User: The target is a FAS1-like dehydratase domain-containing protein from Bacillales.

Target sequence: MEQEFHYAPFVVEAGKIREFALAIGLRNPVYFNKEAAVDAGYRDIPAPPTYTTVIDFWNERDFYQLFAVWGLDPNDILHGEQSFEYEQDIISGDVISAKAVLTDRFDKKDKRFYLIETTYRNQDHEVVCIGRATLIERREQHGAEIAGHRKTSTRAD

Starting minibinder sequence: MREETFTLSTPDVSVRIRLFRRDGRWWLAARPEGSNVSLYRRAATEEELEEAIPPVLRFVQDVFDIARANPGSGRAAALLAALAR

Modelled complex:
């Protein structure tokens, strides 16, 4: 059964792009200067790769609230594989709506895997990016019972 | 051609690149060595291919800059998590 989580709409701001670009080590002028971005063919300063993480974590209804809604303990979660597929650029001034869906959940040994697909849409309802993440919950049988009440000790929940 | 895969390297970093077609479009995938993050960008349709070259080169350069500034296994994933601090 799929579970959904809706992030709050997120306004993409040039100042936040600048701070993120500096933090992850980008130096390309398009992230810092509108004239440079326009000269490169953008309508305004573009968001760099991985900026979708800012949308997830600096949101009024953020990624940790997703954990709470889905009953996940962030202390027990490891971030596995991550992909971002960009259909089009995210540009300063865009308003991004994001929806995360739990697409699969399975147990393997003492771990539970959650596959999450997040679709990012702009103000015109166009898909700009699809993110796919694997979250890995390390569970001992005692921990699973404590977290779940009445859960079996099986890993197949 | 369905897919070409190659590695671009500097002394400091290596990035695995995949160029492939999906649903009538070219896609570029980039994954820094030792990272659990893969970045995919729609490149072009056939009629747009030459005009897509500059954005593709920018995307590749950005992936190298990110990988260079964030060395080590799992640092892209750690960077994603660190933004939550």
């Amino acid at each position: 059964m799929e579970q959904e989580f809706h992030y709050a709409p997120f306004v993409v701001e040039a100042g936040k792009i600048r701070e993120f670009a500096l933090a992850i080590g980008l130096r390309n002028p398009v992230y810092f200067n509108k004239e440079a971005a326009v000269d490169a063919g953008y309508r305004d300063i573009p968001a760099p790769p991985t900026y979708t993480t800012v949308i997830d974590f600096w949101n009024e209804r953020d990624f940790y609230q997703l954990f709470a809604v889905w009953g996940l303990d962030p202390n027990d979660i490891l971030h596995g594989e991550q992909s971002f597929e960009y259909e089009q650029d995210i540009i300063s001034g865009d308003v991004i709506s994001a929806k995360a869906v739990l697409t699969d959940r399975f147990d393997k040994k003492d771990k539970r895997f959650y596959l999450i697909e997040t679709t990012y849409r702009n103000q015109d309802h166009e898909v700009v990016c699809i993110g796919r993440a694997t979250l890995i919950e390390r569970r001992e049988q005692h921990g699973a019972e404590i977290a779940g009440h009445r859960k079996t000790s099986t890993r197949a929940d | 051609m369905r897919e070409e895969t190659f590695t671009l390297s500097t002394p400091d970093v290596s990035v695995r690149i995949r160029l492939f077609r999906r649903d009538g479009r070219w896609w570029l995938a980039a994954r820094p060595e030792g990272s659990n993050v893969s970045l995919y960008r729609r490149a072009a349709t056939e009629e747009e291919l030459e005009e897509a070259i500059p954005p593709v080169l920018r995307f590749v350069q950005d992936v190298f800059d990110i990988a260079r500034a964030n060395p080590g296994s799992g640092r892209a994933a750690a960077l994603l998590a660190a933004l939550a601090r």

Expert: All the structures and outcomes discussed here are computed predictions, not laboratory measurements.

User: What does the first round's edit, N70A, do to the binder?

Expert: It is predicted to be very harmful. N70, in a binder loop, hydrogen-bonds to the backbone of target I24. Alanine cannot make that bond, and the variant has no reliable bound structure, so this design may depend on it. The starting design remains the parent.

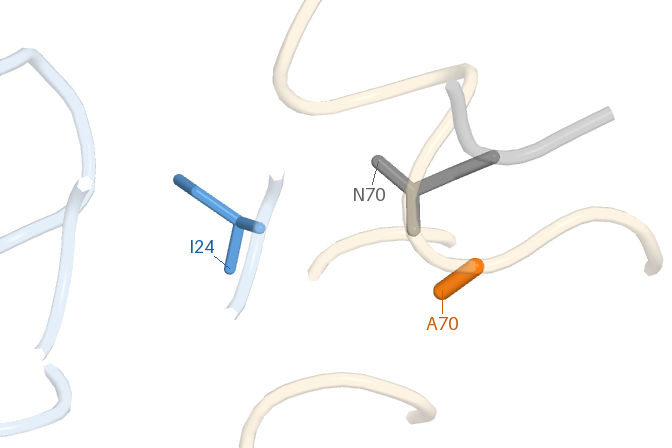
N70A beside target I24, with the old side chain in gray, the new one in orange and target residues in blue. Each close-up shows one of several predicted models, with close polar atoms joined by dashes; only those that persist from model to model count as bonds in the text.

User: How about L39M, on the binder's fourth strand?

Expert: This is expected to be a much weaker binder. L39 rests against target T50 and F84, while the methionine variant cannot be placed with confidence. Both side chains are hydrophobic, so leucine's compact, branched shape may be what matters.

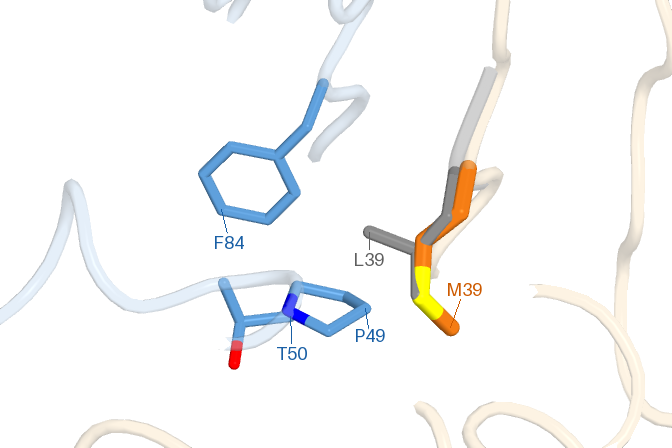
L39M with target P49, T50 and F84.

User: What happens with P55L+R58H+L80Q?

Expert: The combination is predicted to be helpful and becomes the parent. On the binder's first helix, P55 has no lasting contact, whereas L55 grazes target D89. R58 packs against and hydrogen-bonds to target Y42; H58 does too, adding hydrogen bonds to N28 and Y31. On the second helix, position 80 trades a faint contact with target F57 for one with Q82.

The binder also shifts. Its V37 meets target F84, and its L39 and R41 engage Y86, while its R22 loses a salt bridge to E85 and its W27 leaves Y86 and E87. No single edit can take the credit.

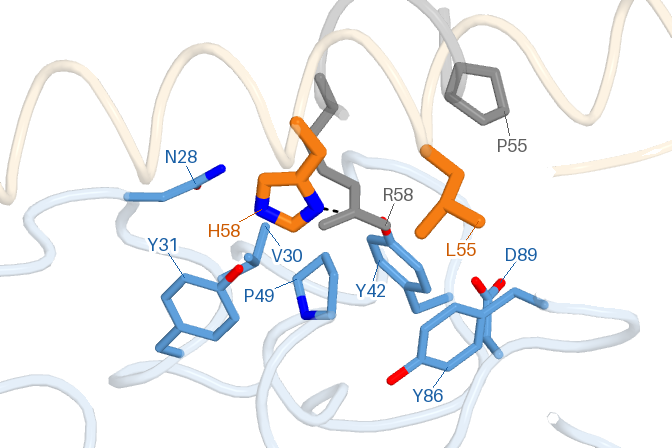
R58H and P55L with target N28, V30, Y31, Y42, P49, Y86 and D89.

User: And Y40R on that parent?

Expert: A much weaker binder is expected. Position 40 keeps its backbone hydrogen bonds to target F84 and Y86, but the tyrosine's packing against S83 and E85 disappears. Arginine forms no salt bridge with E85 in return, which suggests that a flat ring suits this surface better than a positive charge.

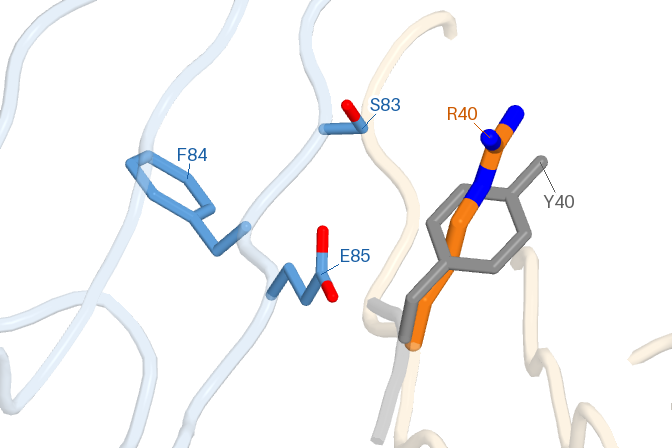
Y40R with target S83, F84 and E85.

User: What is the prediction for R68Y+A69G+R85L?

Expert: Together they are predicted to be harmful. Binder R68 lies against the like-charged target R27, and Y68 gives up that contact. Position 69 only brushes the target either way. At the binder's end, R85 packs on target F57 and hydrogen-bonds to Y64 and, through its backbone, Q82; L85 makes only glancing contacts. Binder R41, R42 and A82 also lose polar contacts, though R22 regains its salt bridge. The cost cannot be assigned to one edit.

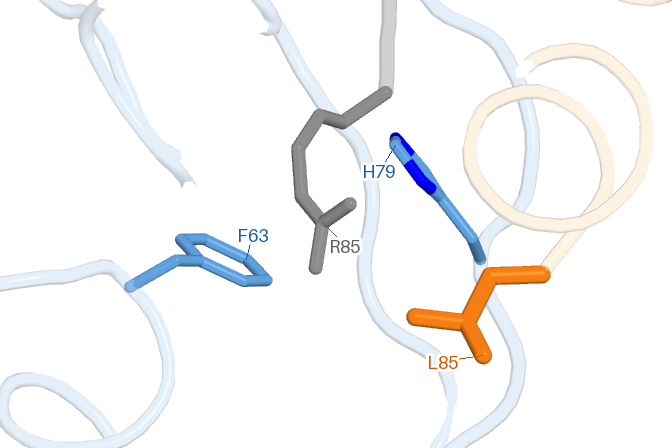
R85L with target F63 and H79, the old binder superimposed on the new pose.

User: How does D62V fare?

Expert: It is expected to be a weaker binder. D62, on the first helix, touches target L26 and Y31 and hydrogen-bonds to Y31. Valine keeps only L26, and the neighboring binder residues D65 and I66 lose packing too. The aspartate probably helps seat the helix by accepting a bond from the tyrosine hydroxyl.

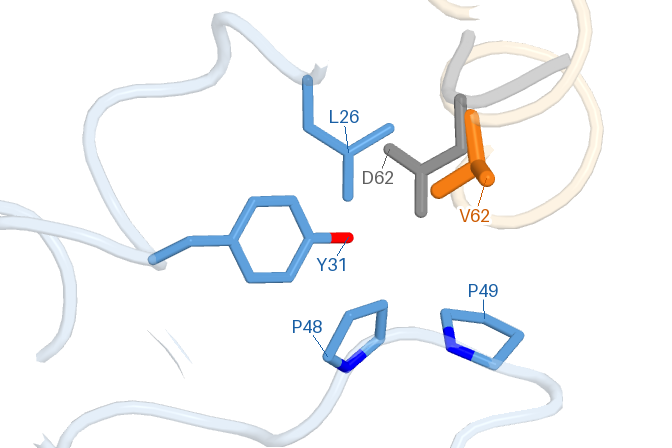
D62V with target L26, Y31, P48 and P49.

User: What about R41G?

Expert: This edit is predicted to be very harmful. R41, on the fourth strand, lies against target Y86 and hydrogen-bonds to its backbone. With glycine, no dependable complex emerges. Removing the side chain may both sacrifice those contacts and loosen the strand that pairs with the target.

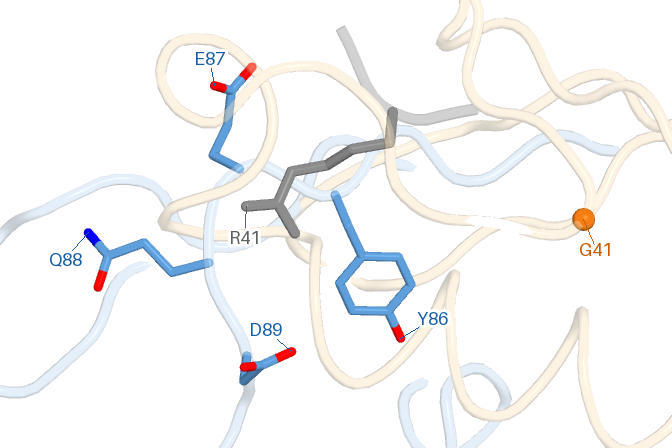
R41G, overlaid on the parent's pose, with target Y86, E87, Q88 and D89.

User: And V37A, on the same strand?

Expert: A weaker binder is expected. V37 packs against target F84, while alanine only skims F84 and Q82. A methyl group seems too small to cover the ring.

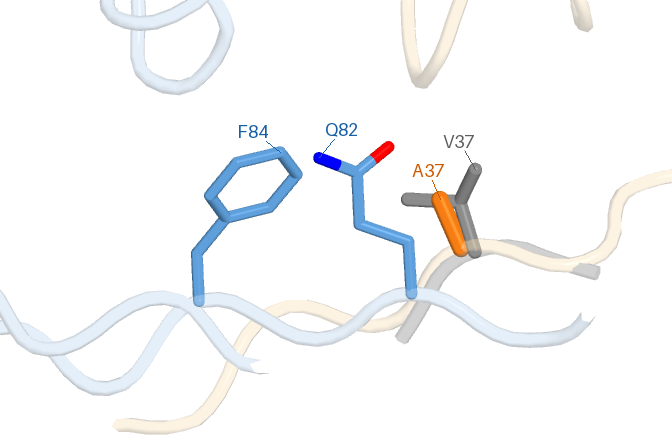
V37A with target Q82 and F84.

User: The next round tries H58R. What follows?

Expert: Restoring arginine is predicted to be helpful, and this variant is the new parent. Histidine's hydrogen bond to target N28 goes, but those to Y31 and Y42 stay. R58 also packs on P46, hydrogen-bonds to the A47 backbone and forms a salt bridge with D89. Its reach and charge probably outweigh the losses, which include binder R41's bond to target Y86. The earlier gain therefore seems to come from P55L, L80Q or both.

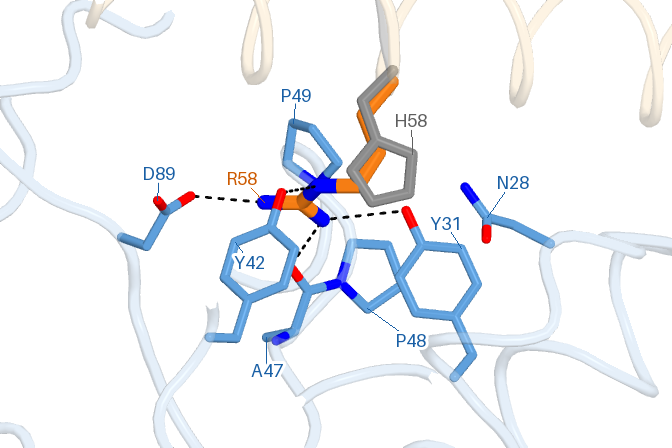
H58R with target N28, Y31, Y42, A47, P48, P49 and D89.

User: What does P54A do?

Expert: It is expected to give a stronger binder and is carried forward. Neither residue at this first-helix position holds a contact with the target. Elsewhere, binder L39 gains packing on target P49, and binder R22 replaces R42 as the salt-bridge partner of target E85. Removing proline may let the helix settle differently, but the contacts offer no direct explanation.

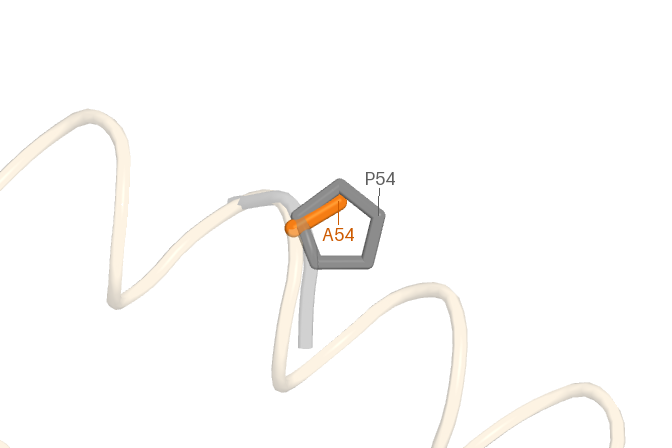
P54A, with no target residue near enough to be drawn.

User: How about N36S, in the loop before the fourth strand?

Expert: It is predicted to be harmless, with no gain, so the parent stays. Serine loses some packing on target G80 but keeps the hydrogen bond to its backbone, the contact with E81 and the backbone pairing with Q82. Either small, neutral polar residue appears to serve.

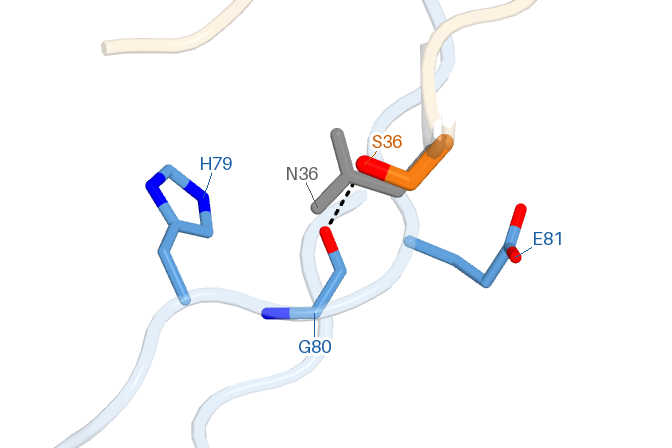
N36S with target H79, G80 and E81.

User: And N36D+S38Y+F59L?

Expert: That is expected to be a far weaker binder, with no trustworthy placement on the target. In the parent, N36 holds target G80 through Q82, S38 pairs its backbone with Q82 and F84, and F59 packs on P49. Aspartate might be repelled by target E81, tyrosine might crowd the paired strands, and leucine might cover P49 less well. These possibilities remain unseparated.

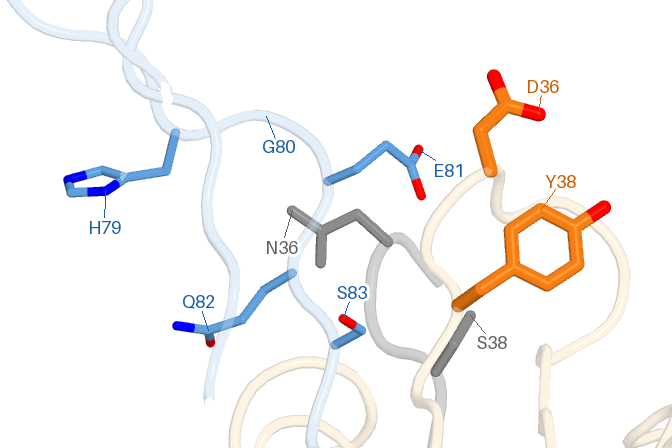
N36D and S38Y, overlaid on the parent's pose, with target H79, G80, E81, Q82 and S83.

User: What comes of N70S?

Expert: The edit is predicted to be harmless, and the parent is unchanged. By now N70 only grazes target I24, and serine has no persistent contact. The hydrogen bond seen in the starting design is already gone, which may explain why this edit costs so much less than N70A, although both the parent and the substitution differ.

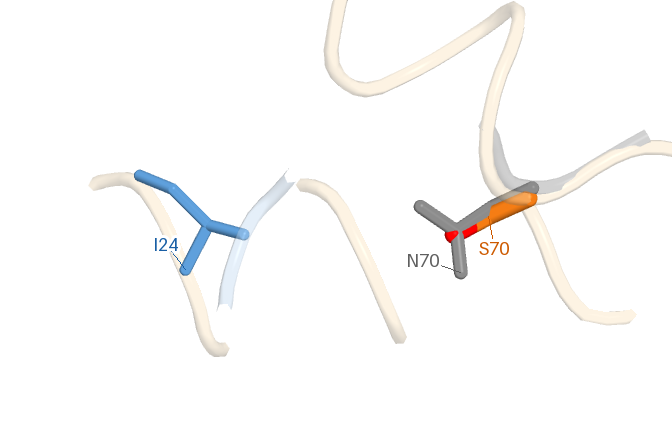
N70S beside target I24.

User: What about R85D at the binder's end?

Expert: It is expected to bind about as well as the parent, which stays. R85 packs on target F57, F63 and H79 and hydrogen-bonds to H79 and Q82. D85 merely brushes T53, F57 and H79. Those terminal contacts seem dispensable, so their loss need not explain the earlier result with R85L.

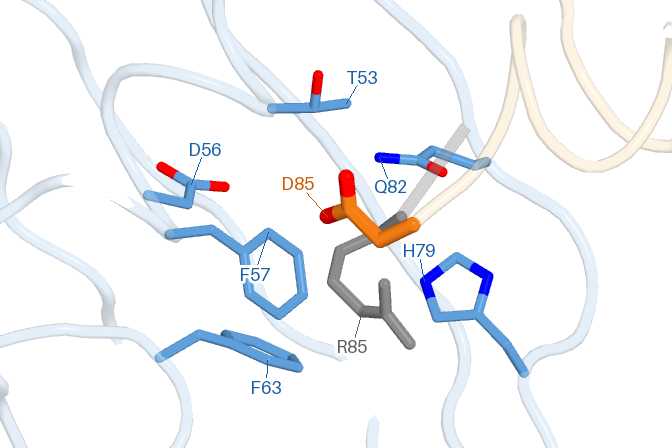
R85D with target T53, D56, F57, F63, H79 and Q82.

User: How does R41W fare?

Expert: It is predicted to be very harmful. In this parent, R41 packs on target Y86 and E87 and hydrogen-bonds to the E87 backbone. Tryptophan, like glycine, leaves the binding mode unresolved. Bulk alone is apparently insufficient; the site seems to suit a long, flexible side chain with a polar tip.

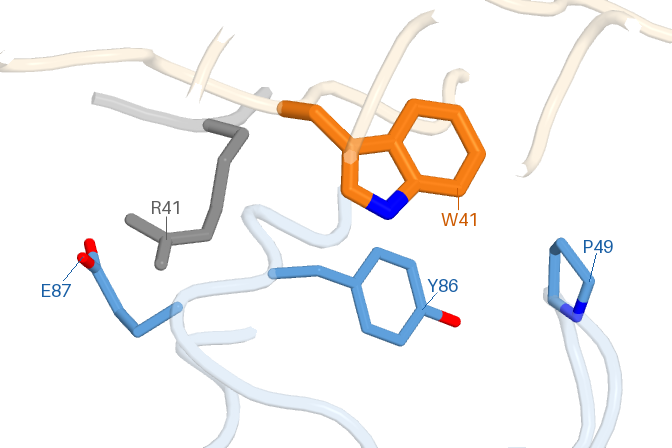
R41W with target P49, Y86 and E87.

User: What happens with R58K+D62E+L83V?

Expert: A weaker binder is expected. K58 keeps the salt bridge to target D89 and the hydrogen bond to Y42, but loses arginine's bonds to Y31 and A47. E62 also leaves Y31, bonding to T50 instead. On the second helix, V83 adds target T53 and F84 to leucine's contact with T50, while binder L39 and I66 lose packing. The loss of hydrogen bonding to Y31 is a plausible cause, though the edits are not tested separately.

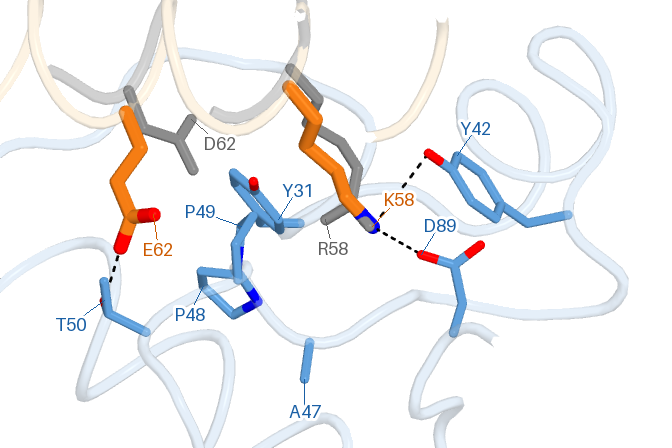
R58K and D62E with target Y31, Y42, A47, P48, P49, T50 and D89.

User: And L39R+A69M+A84I?

Expert: This set is predicted to be harmful, and the binder adopts a different pose. L39 nestles against target P49, F84 and Y86, whereas R39 has no stable contact. Binder A69 and A84 touch the target only lightly, and their replacements lose even that. Putting a charge on the hydrophobic patch is a likely problem, consistent with the sensitivity seen for L39M, but the other edits may contribute.

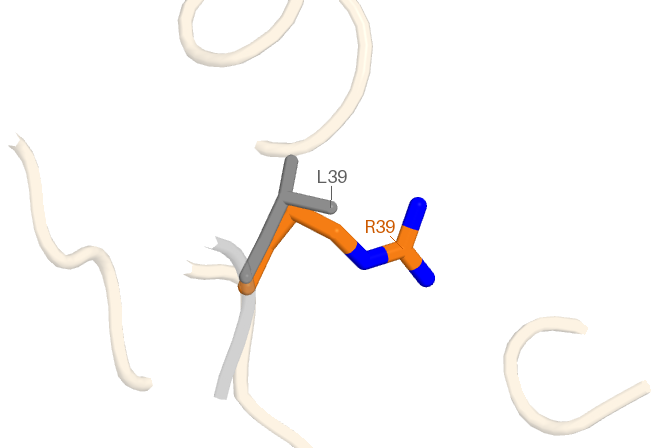
L39R, with the old binder superimposed on the new pose and no target residue near enough to be drawn.

User: What does A84E do?

Expert: It is predicted to be harmless but no improvement, so the parent stays. A84 just reaches target T53 and Q82, and glutamate makes no lasting contact. Binder A82 loses its hydrogen bond to target T50, and binder R85 some packing, again suggesting that this tail contributes little.

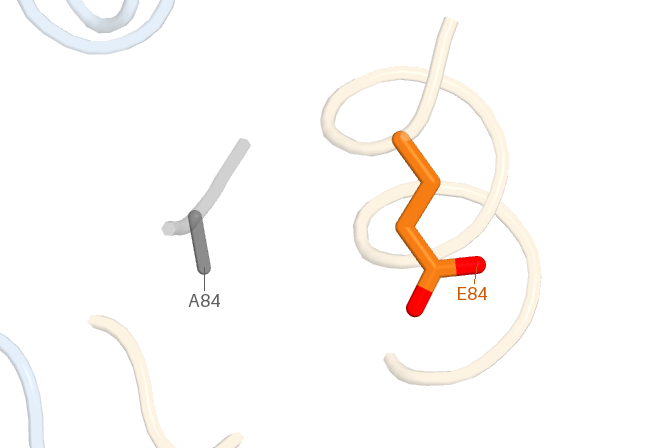
A84E, with the old binder superimposed on the new pose and no target residue near enough to be drawn.

User: Which design is best overall?

Expert: The parent carrying P54A+P55L+L80Q, with R58 restored. It is expected to be a much stronger binder than the start, and its interface is modelled with confidence.

Final sequence: MREETFTLSTPDVSVRIRLFRRDGRWWLAARPEGSNVSLYRRAATEEELEEAIALVLRFVQDVFDIARANPGSGRAAALQAALAR

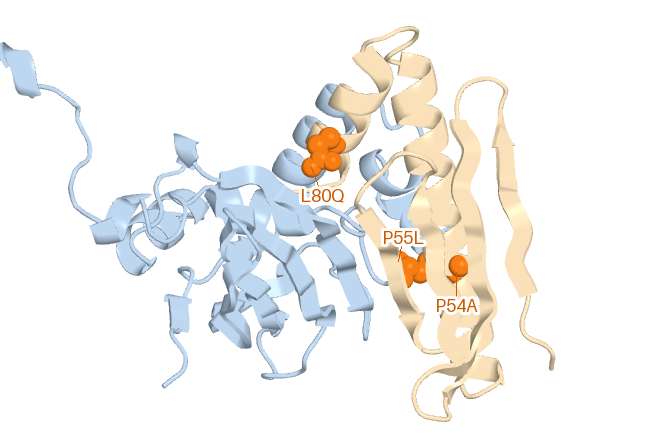
The final complex, with the target in pale blue, the binder in pale orange and side chains that differ from the start as orange spheres.

User: What does this target want from a binder?

Expert: The predictions favor a binder strand that pairs with the backbone of target Q82, F84 and Y86. Along it, they favor a small, neutral polar residue at 36, valine at 37 against target F84, leucine at 39 against P49, F84 and Y86, tyrosine at 40 over S83 and E85, and arginine at 41 beside Y86 and E87.

On the binder's first helix, they favor R58 reaching target Y31, Y42, A47 and D89, and D62 bonding to Y31. Alanine is preferred to proline at 54, and L55 and F59 cover target P49 in the final model.

The predictions argue against shrinking V37, replacing L39, Y40 or R41, or giving up the hydrogen bonds to target Y31. Binder positions 84 and 85 appear more forgiving, as does 70 once its bond to target I24 is no longer in use.